# Reshaping a minibinder against a DUF3127 domain-containing protein

The surface this binder covers on its target, a DUF3127 domain-containing protein from the Bacteroidota/Chlorobiota group, is made mostly of β-strands. Aromatic side chains lie among charged and polar ones, and exposed stretches of backbone offer hydrogen bonds.

Target sequence: MANAFDITGTIQAIMDTTQVTDTFKKREFVLEIADGNYPQSIKFQVTQDRTALLDNYKLGNQVKVTFNLKGRQFQRKDGTVDYWLNLECWRIESVQAGGPDTGTTDYSQIQPAVAGNISDDLEDLPF

Starting binder, 67 residues: SFHMTKESFFFIMSQFPEDMQEFQRLARQGASREEIRQAFKRFADKADFSDNSAEQMFRFFVREFLQ

The predicted pose of the binder on its target:
């Protein structure tokens, strides 16, 4: 697919499935992706039957996700334009065969230990 | 200007699942079209969407979800 990308990361969070309409559901998850000294916490989503893919994974698992970039623009009340992005995942694969349960990882008990390089005070955040 | 497509409507409402569930609940409970329109206007005010966007989202909802 021309708009298909993949990336490897560690599962940092798995949210509950949300029923958006009677016929549409989604589930969000977060990967921690290595980026030099500044790991990135990137939110992805799966939709419909693919929400069940995450039942096979837990926090700390290392996976390769395949996804599309989905984006839309919308006009605010003041006439300016907002741009929104979703990373829509349609395939998840284990990187290590039968990755062991690492339930003692910080992901299962506390906020990620590296979250300190992202704070509410960052003035250059893209919003 | 802004035009409401199926893809744009679902992209927006997937970000606001509780509001979408409320619109569907109002429809199932027999709320009038005007009551539902006002619900979309309140949502758009809260989410900082234009009044035109609110009206277009409402019209799409009527076509797709009110039979």
């Amino acid at each position: 697919m021309a708009n298909a990308f993949d990336i490897t990361g560690t599962i940092q969070a798995i949210m509950d499935t949300t029923q958006v309409t009677d016929t549409f559901k989604k589930r969000e998850f977060v990967l921690e992706i290595a980026d030099g000294n500044y790991p990135q916490s990137i939110k992805f989503q799966v939709t419909q039957d693919r929400t069940a893919l995450l039942d096979n994974y837990k926090l700390g698992n290392q996976v390769k996700v395949t996804f599309n970039l989905k984006g839309r623009q919308f006009q605010r009340k003041d006439g300016t334009v907002d741009y929104w992005l979703n990373l829509e995942c349609w395939r998840i694969e284990s990187v290590q065969a039968g990755g062991p349960d690492t339930g003692t990882t910080d992901y299962s008990q506390i906020q990620p230990a590296v979250a300190g390089n992202i704070s509410d005070d960052l003035e250059d955040l893209p919003f | 200007s802004f035009h409401m497509t199926k893809e744009s409507f679902f992209f927006i409402m997937s970000q606001f699942p509780e509001d979408m569930q409320e619109f569907q609940r109002l429809a199932r409970q027999g709320a009038s079209r005007e009551e539902i329109r006002q619900a979309f206007k309140r949502f758009a005010d809260k989410a900082d969407f234009s009044d035109n966007s609110a009206e277009q989202m409402f019209r799409f909802f009527v076509r797709e979800f009110l039979q």

All structures and binding effects described here are predicted by computation, and none has been measured.

At the start, the binder's first helix lays F11 across target K70, G71, R72, W84, L85 and N86. Helix 2 follows target residues T18 to D22, and the loop between helices 3 and 4 runs beside target F74 to K77. Each variant is built on and compared with the reference, the best design so far. Its replacements carry forward only if it becomes the new reference.

## F49I/S53E

F49I/S53E is predicted to be advantageous and becomes the reference. In the binder's loop, isoleucine keeps the contacts that phenylalanine makes with target F74 and W84. On helix 4, serine only grazes target Q75, whereas the longer, negative glutamate forms a salt bridge with target R72, rests against F74 and hydrogen-bonds to the Q75 backbone. That reach plausibly helps, though neither replacement is tested alone.

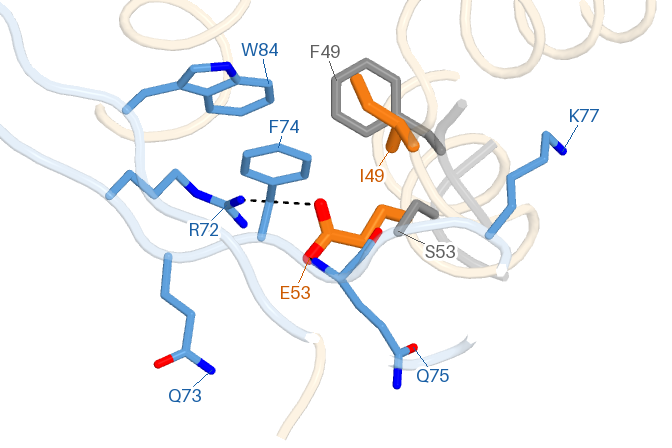
F49I/S53E near target R72, F74, Q75 and W84, with old side chains in gray, new ones in orange and target residues in blue. In every panel, a dashed line is a polar contact in that particular model; the description keeps to bonds found in a majority of the models.

## F10R/M13L

Predicted affinity is much higher with F10R/M13L, and both helix 1 replacements are kept. Binder position 10 trades target T21 for F24, whose ring suits arginine's long side chain. Leucine settles against target V20 and F24, where methionine only brushes V20. Better coverage of this hydrophobic patch may explain the joint gain.

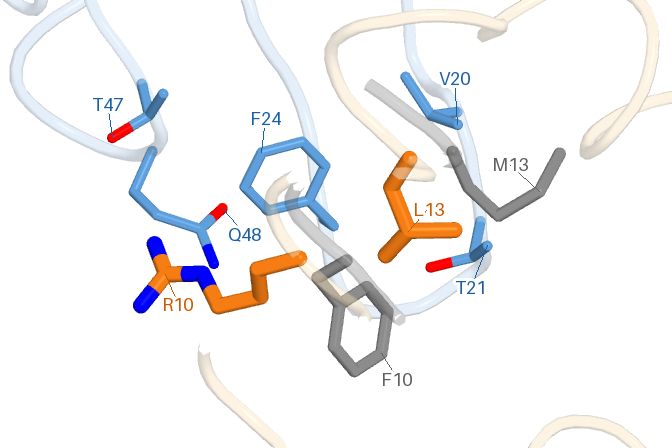
F10R/M13L beside target V20, T21, F24 and T47.

## S8R/A44F

S8R/A44F is predicted to be severely damaging. In the reference, S8 on helix 1 hydrogen-bonds to target R72, and A44 on helix 3 lies at the fringe of target K77. The variant cannot be placed reliably on the target, so repulsion between arginines and crowding by phenylalanine are only possibilities.

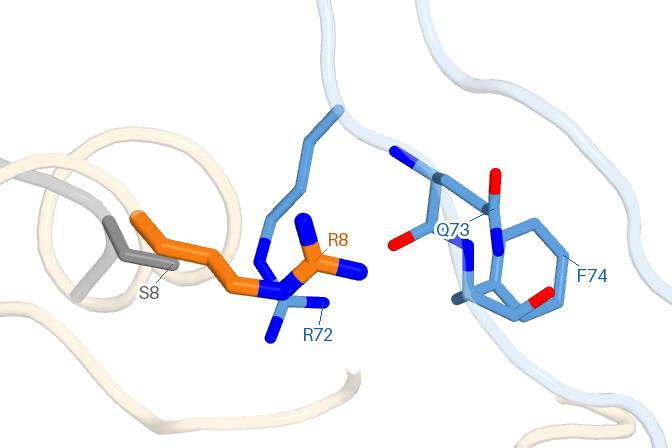
S8R laid onto the earlier design's pose, near target R72, Q73 and F74.

## S8P/Q15D

With S8P/Q15D, both in helix 1, predicted affinity is much lower. Proline still touches target R72 but gives up serine's hydrogen bond, and it may strain the helix. Aspartate keeps glutamine's contact with target W84, hydrogen-bonds to it and pairs with target K26, yet also approaches the negative target E28. Binder F11 loses contact with target G71, R72 and L85. The costs apparently outweigh the new bonds.

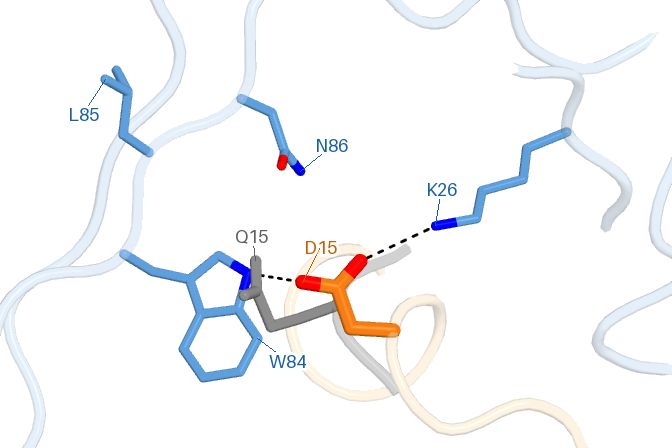
Q15D among target K26, W84, L85 and N86.

## R28N/S50H

R28N/S50H raises predicted affinity and takes over as the reference. On helix 2, asparagine exchanges arginine's salt bridge to target D22 for a hydrogen bond. In the loop, histidine retains the backbone pairing with target Q75 and extends along R76 and K77, while binder D48 regains a backbone hydrogen bond to K77. A better seated loop is one possible explanation.

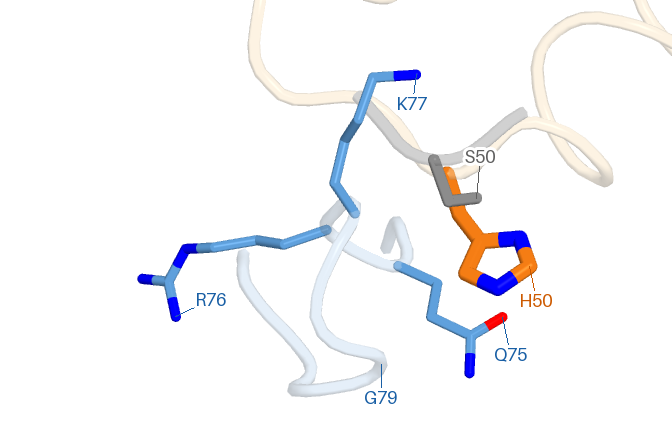
S50H alongside target Q75, R76 and K77.

## S14M

The single replacement S14M is predicted to be advantageous and is carried forward. Serine's hydrogen bond to target Q45 disappears, but methionine stretches from helix 1 across target F24, Q45, T47 and E88, preserving the backbone hydrogen bond to K26. Binder R10 also gains a salt bridge with target E88, though it nears the positive K70. The flexible side chain seems to fill space that serine leaves empty.

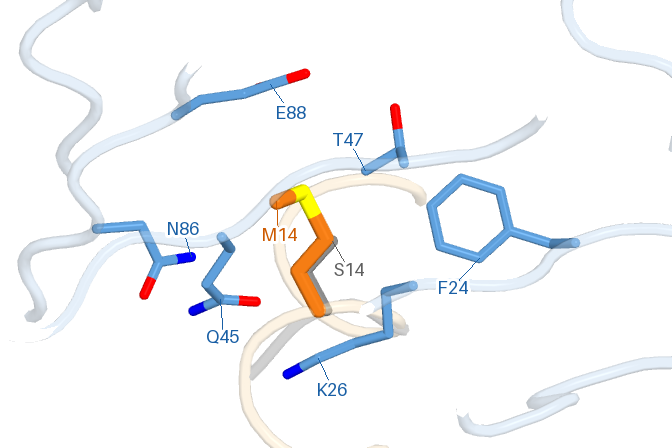
S14M with target F24, K26, Q45, T47 and E88.

## R10Y/M14Q

R10Y/M14Q lowers predicted affinity sharply. Arginine touches target F24, hydrogen-bonds to T47 and pairs with E88, whereas tyrosine merely skims target T21 and T23. Glutamine hydrogen-bonds to target Q45 but lacks methionine's contacts with T47 and E88. Both positions thus withdraw from the same patch.

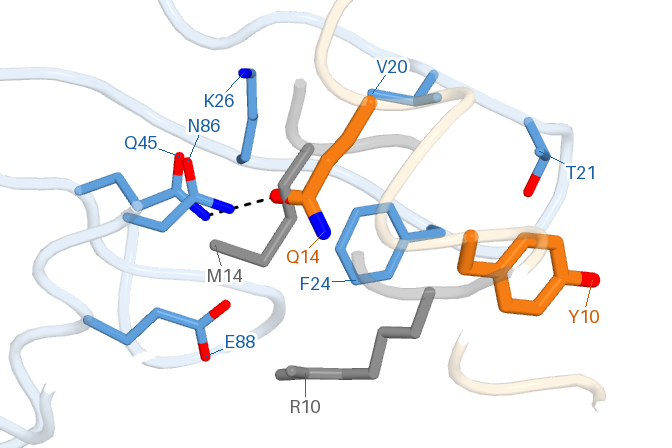
R10Y/M14Q near target T21, F24, Q45 and E88.

## F11Q/E53N

The prediction for F11Q/E53N is strongly damaging, and no dependable bound arrangement emerges. The variant removes the ring lying across the target's K70–R72 and W84–N86 strands, along with the charge that pairs with target R72. Neutral amides probably substitute poorly, although the two effects cannot be separated.

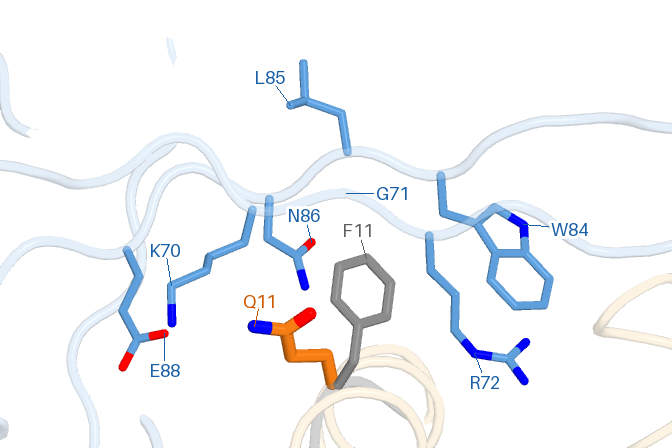
F11Q superimposed on the earlier design's pose, with target K70–R72 and W84–N86.

## M14Q/H50S

Predicted affinity is lower for M14Q/H50S. Glutamine touches target F24 and T47 and hydrogen-bonds to Q45, but misses E88. Serine holds target Q75 without reaching K77, and binder D48 loses its backbone bond to K77. The drop is smaller than with R10Y/M14Q, suggesting that tyrosine contributes to that earlier loss.

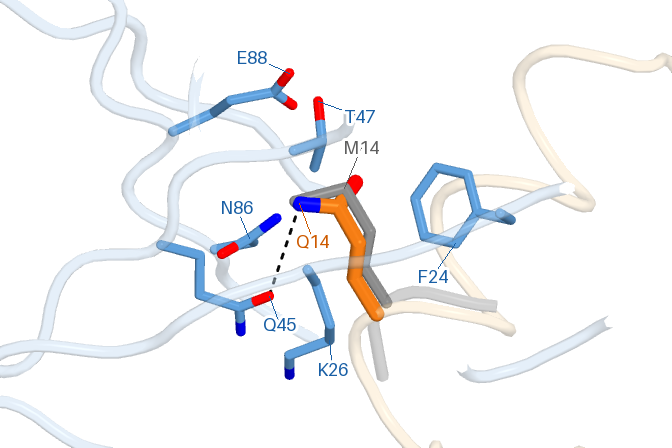
M14Q facing target F24, Q45, T47 and E88.

## L13F/P17N

L13F/P17N brings a large fall in predicted affinity. Phenylalanine keeps target F24 but exchanges V20 and F127 for T21, and binder R10 comes off F24. At the start of helix 2, asparagine adds a contact with target T18 and a hydrogen bond to K26. These may not repay the altered packing and the loss of proline's rigidity.

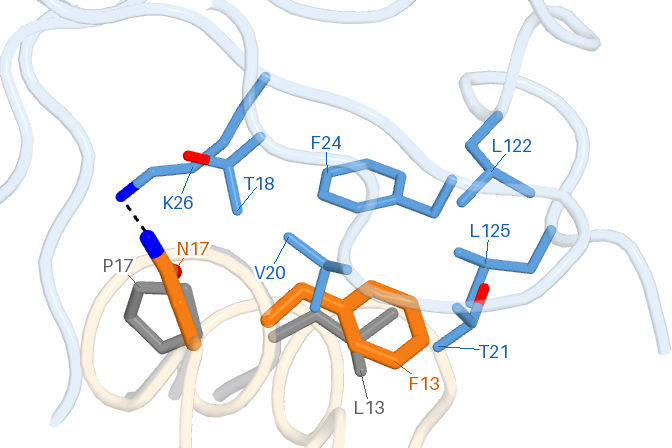
L13F/P17N beside target T18, V20, T21, F24 and K26.

## R10E/L13F

R10E/L13F is predicted to be damaging. Glutamate stays against target F24 but loses arginine's bonds to T47 and E88, and phenylalanine again gains target T21 while leaving F127. Losing the charge pairing is a reasonable suspect, though the bulkier ring may share the blame.

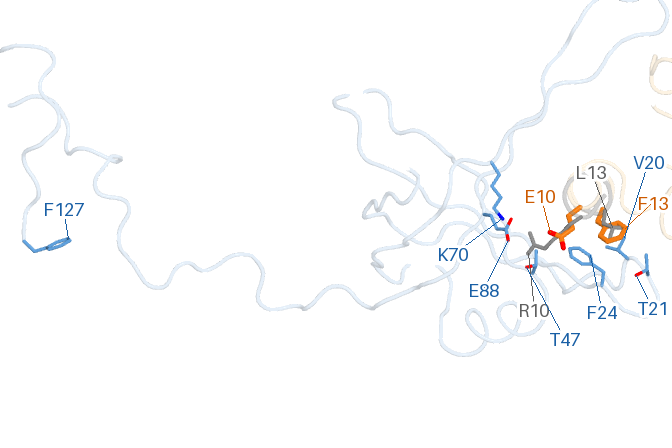
R10E/L13F with target V20, F24, T47, E88 and F127.

## K6R/Q15F

The helix 1 pair K6R/Q15F has lower predicted affinity. Arginine lies against target F127, which lysine scarcely reaches. Phenylalanine gives up glutamine's contact with target W84 for L85 and N86, while binder F11 loses L85. The two binder rings may be competing for the same surface.

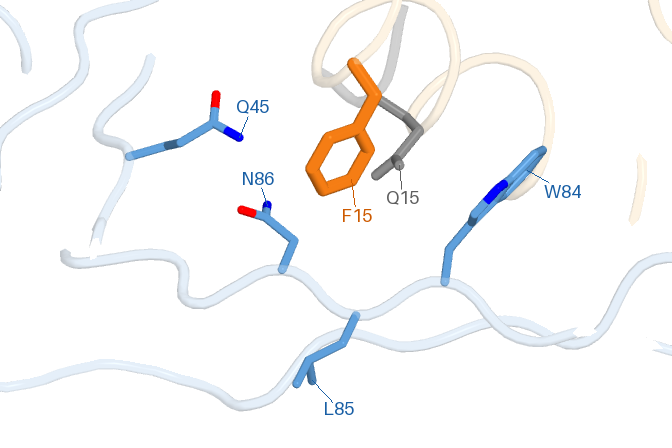
Q15F near target W84, L85 and N86.

## N28T/D45P

N28T/D45P is predicted to be highly damaging, with no trustworthy model of the complex. In the reference, binder N28 hydrogen-bonds to target D22 and binder D45 forms a salt bridge with target K77. Proline removes that negative charge and, lacking a backbone NH, could also disrupt helix 3.

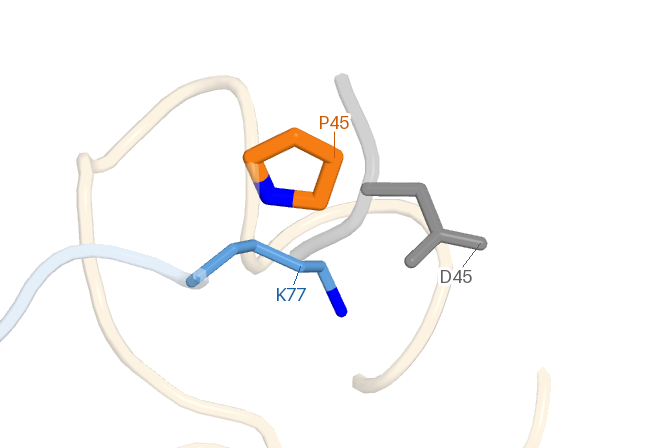
D45P laid onto the earlier design's pose, beside target K77.

## N28V/I49E

Predicted affinity drops steeply with N28V/I49E, and the binder's placement becomes uncertain. Valine cannot reproduce asparagine's side-chain hydrogen bond to target D22. Glutamate puts a charge where isoleucine meets target F74 and W84, probably a poor match for those hydrophobic rings.

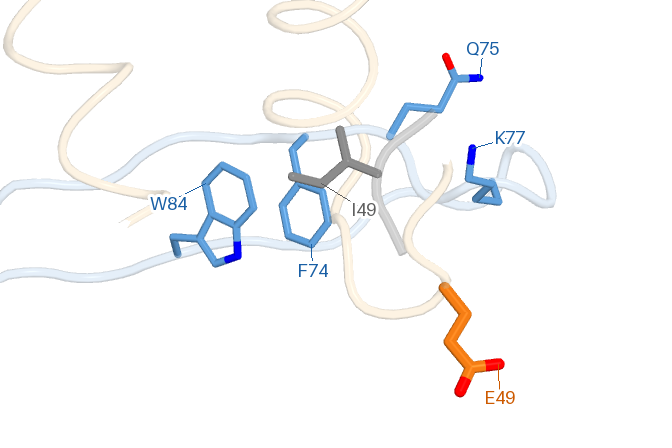
I49E overlaid on the earlier design's pose, near target F74 and W84.

## H50D/E53W

For H50D/E53W, predicted affinity is lower. Aspartate preserves the backbone pairing with target Q75 but loses histidine's contact with K77, despite its complementary charge. Tryptophan meets target F74 and W84 at the expense of glutamate's bonds to R72 and the Q75 backbone. Added aromatic contact does not appear to cover the combined losses.

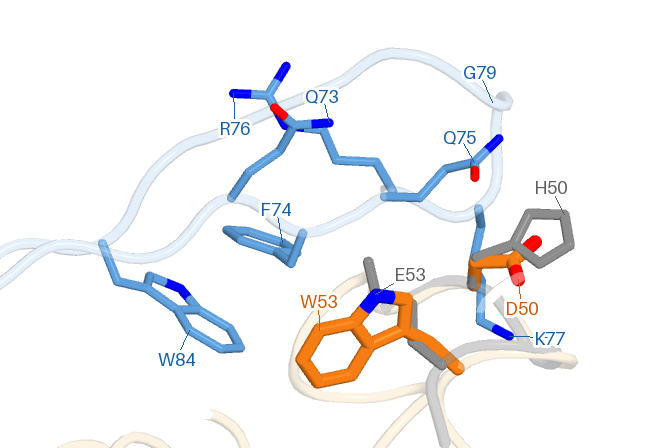
H50D/E53W with target F74, Q75, K77 and W84.

## R10F/I49F

R10F/I49F restores two starting residues and is predicted to be very damaging. Binder F10 touches target F24 but cannot make arginine's polar bonds to T47 and E88. Binder F49 retains target F74 and loses W84, which also loses contact with binder I12. A larger hydrophobic side chain does not necessarily cover more of the target.

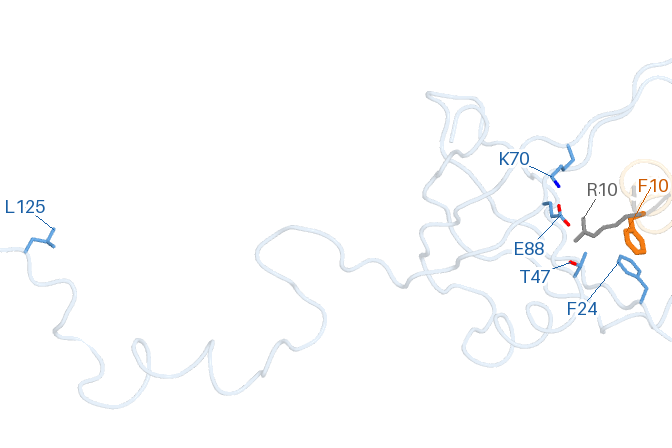
R10F among target F24, T47, K70 and E88.

## D48Q/H50Q

The loop replacements D48Q/H50Q reduce predicted affinity. The backbone hydrogen bonds to target K77 and Q75 survive, but binder position 48 no longer nestles against target R76 and K77, and position 50 also leaves K77. This suggests that the loop's side chains matter even when its backbone pairing holds.

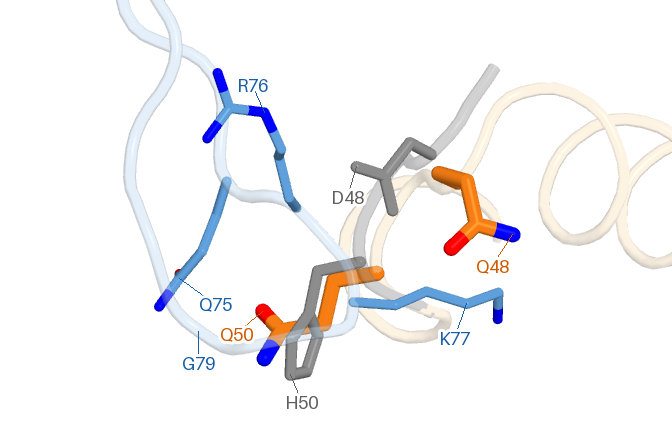
D48Q/H50Q alongside target Q75, R76 and K77.

## P17Y

On its own, P17Y is predicted to be damaging. Tyrosine touches target V20 and K26 just as proline does, so the local contacts do not explain the result. Proline may help shape the start of helix 2, and the variant does show more distant shifts: binder I12 moves from target W84 to F74, and binder I49 loses F74.

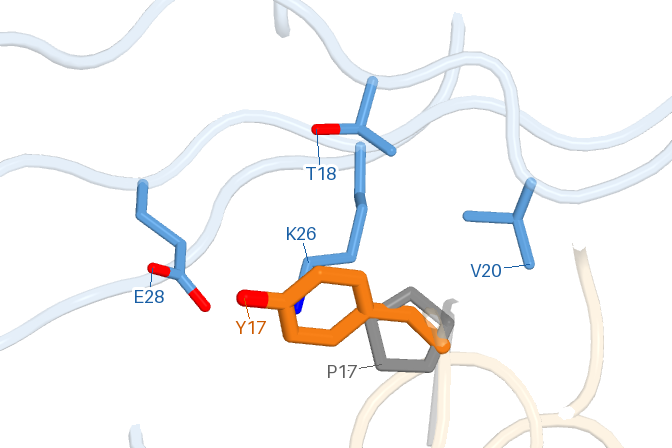
P17Y near target T18, V20, K26 and E28.

## The resulting design

The best design overall is the S14M variant, which also carries F49I/S53E, F10R/M13L and R28N/S50H. Its predicted affinity is much higher than the starting binder's, and its interface is modelled with confidence.

Final sequence: SFHMTKESFRFILMQFPEDMQEFQRLANQGASREEIRQAFKRFADKADIHDNEAEQMFRFFVREFLQ

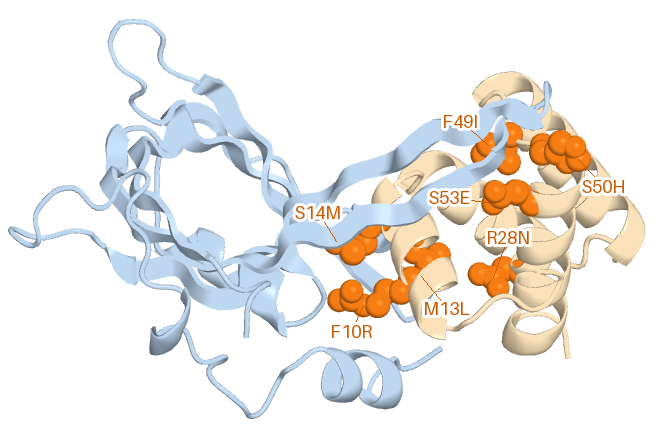
The whole final complex, with the target in pale blue, the binder in pale orange and side chains that differ from the start as orange spheres.

## What this target wants from a binder

On binder helix 1, the predictions favor an aromatic F11 across the strands bearing target R72 and W84, leucine at 13 against target V20 and F24, and flexible methionine at 14. Arginine suits position 10, where it combines contact with target F24 and polar bonds to T47 and E88. On helix 2, they favor proline at 17 and a side chain at 28 that can hydrogen-bond to target D22.

Around the binder's loop, the favored arrangement has aliphatic I49 against target F74 and W84, with D48 and H50 pairing with the target backbone. Acidic binder residues meet the nearby positive charges: D45 and D51 for target K77, and E53 for target R72.

Predicted affinity falls in variants with aromatic rings at binder positions 10, 13, 15, 17 or 53, proline at 8 or 45, glutamine at 11 or 14, or a negative charge at 49. Only S14M and P17Y are tested alone, so the other preferences are inferences from paired replacements and modelled contacts.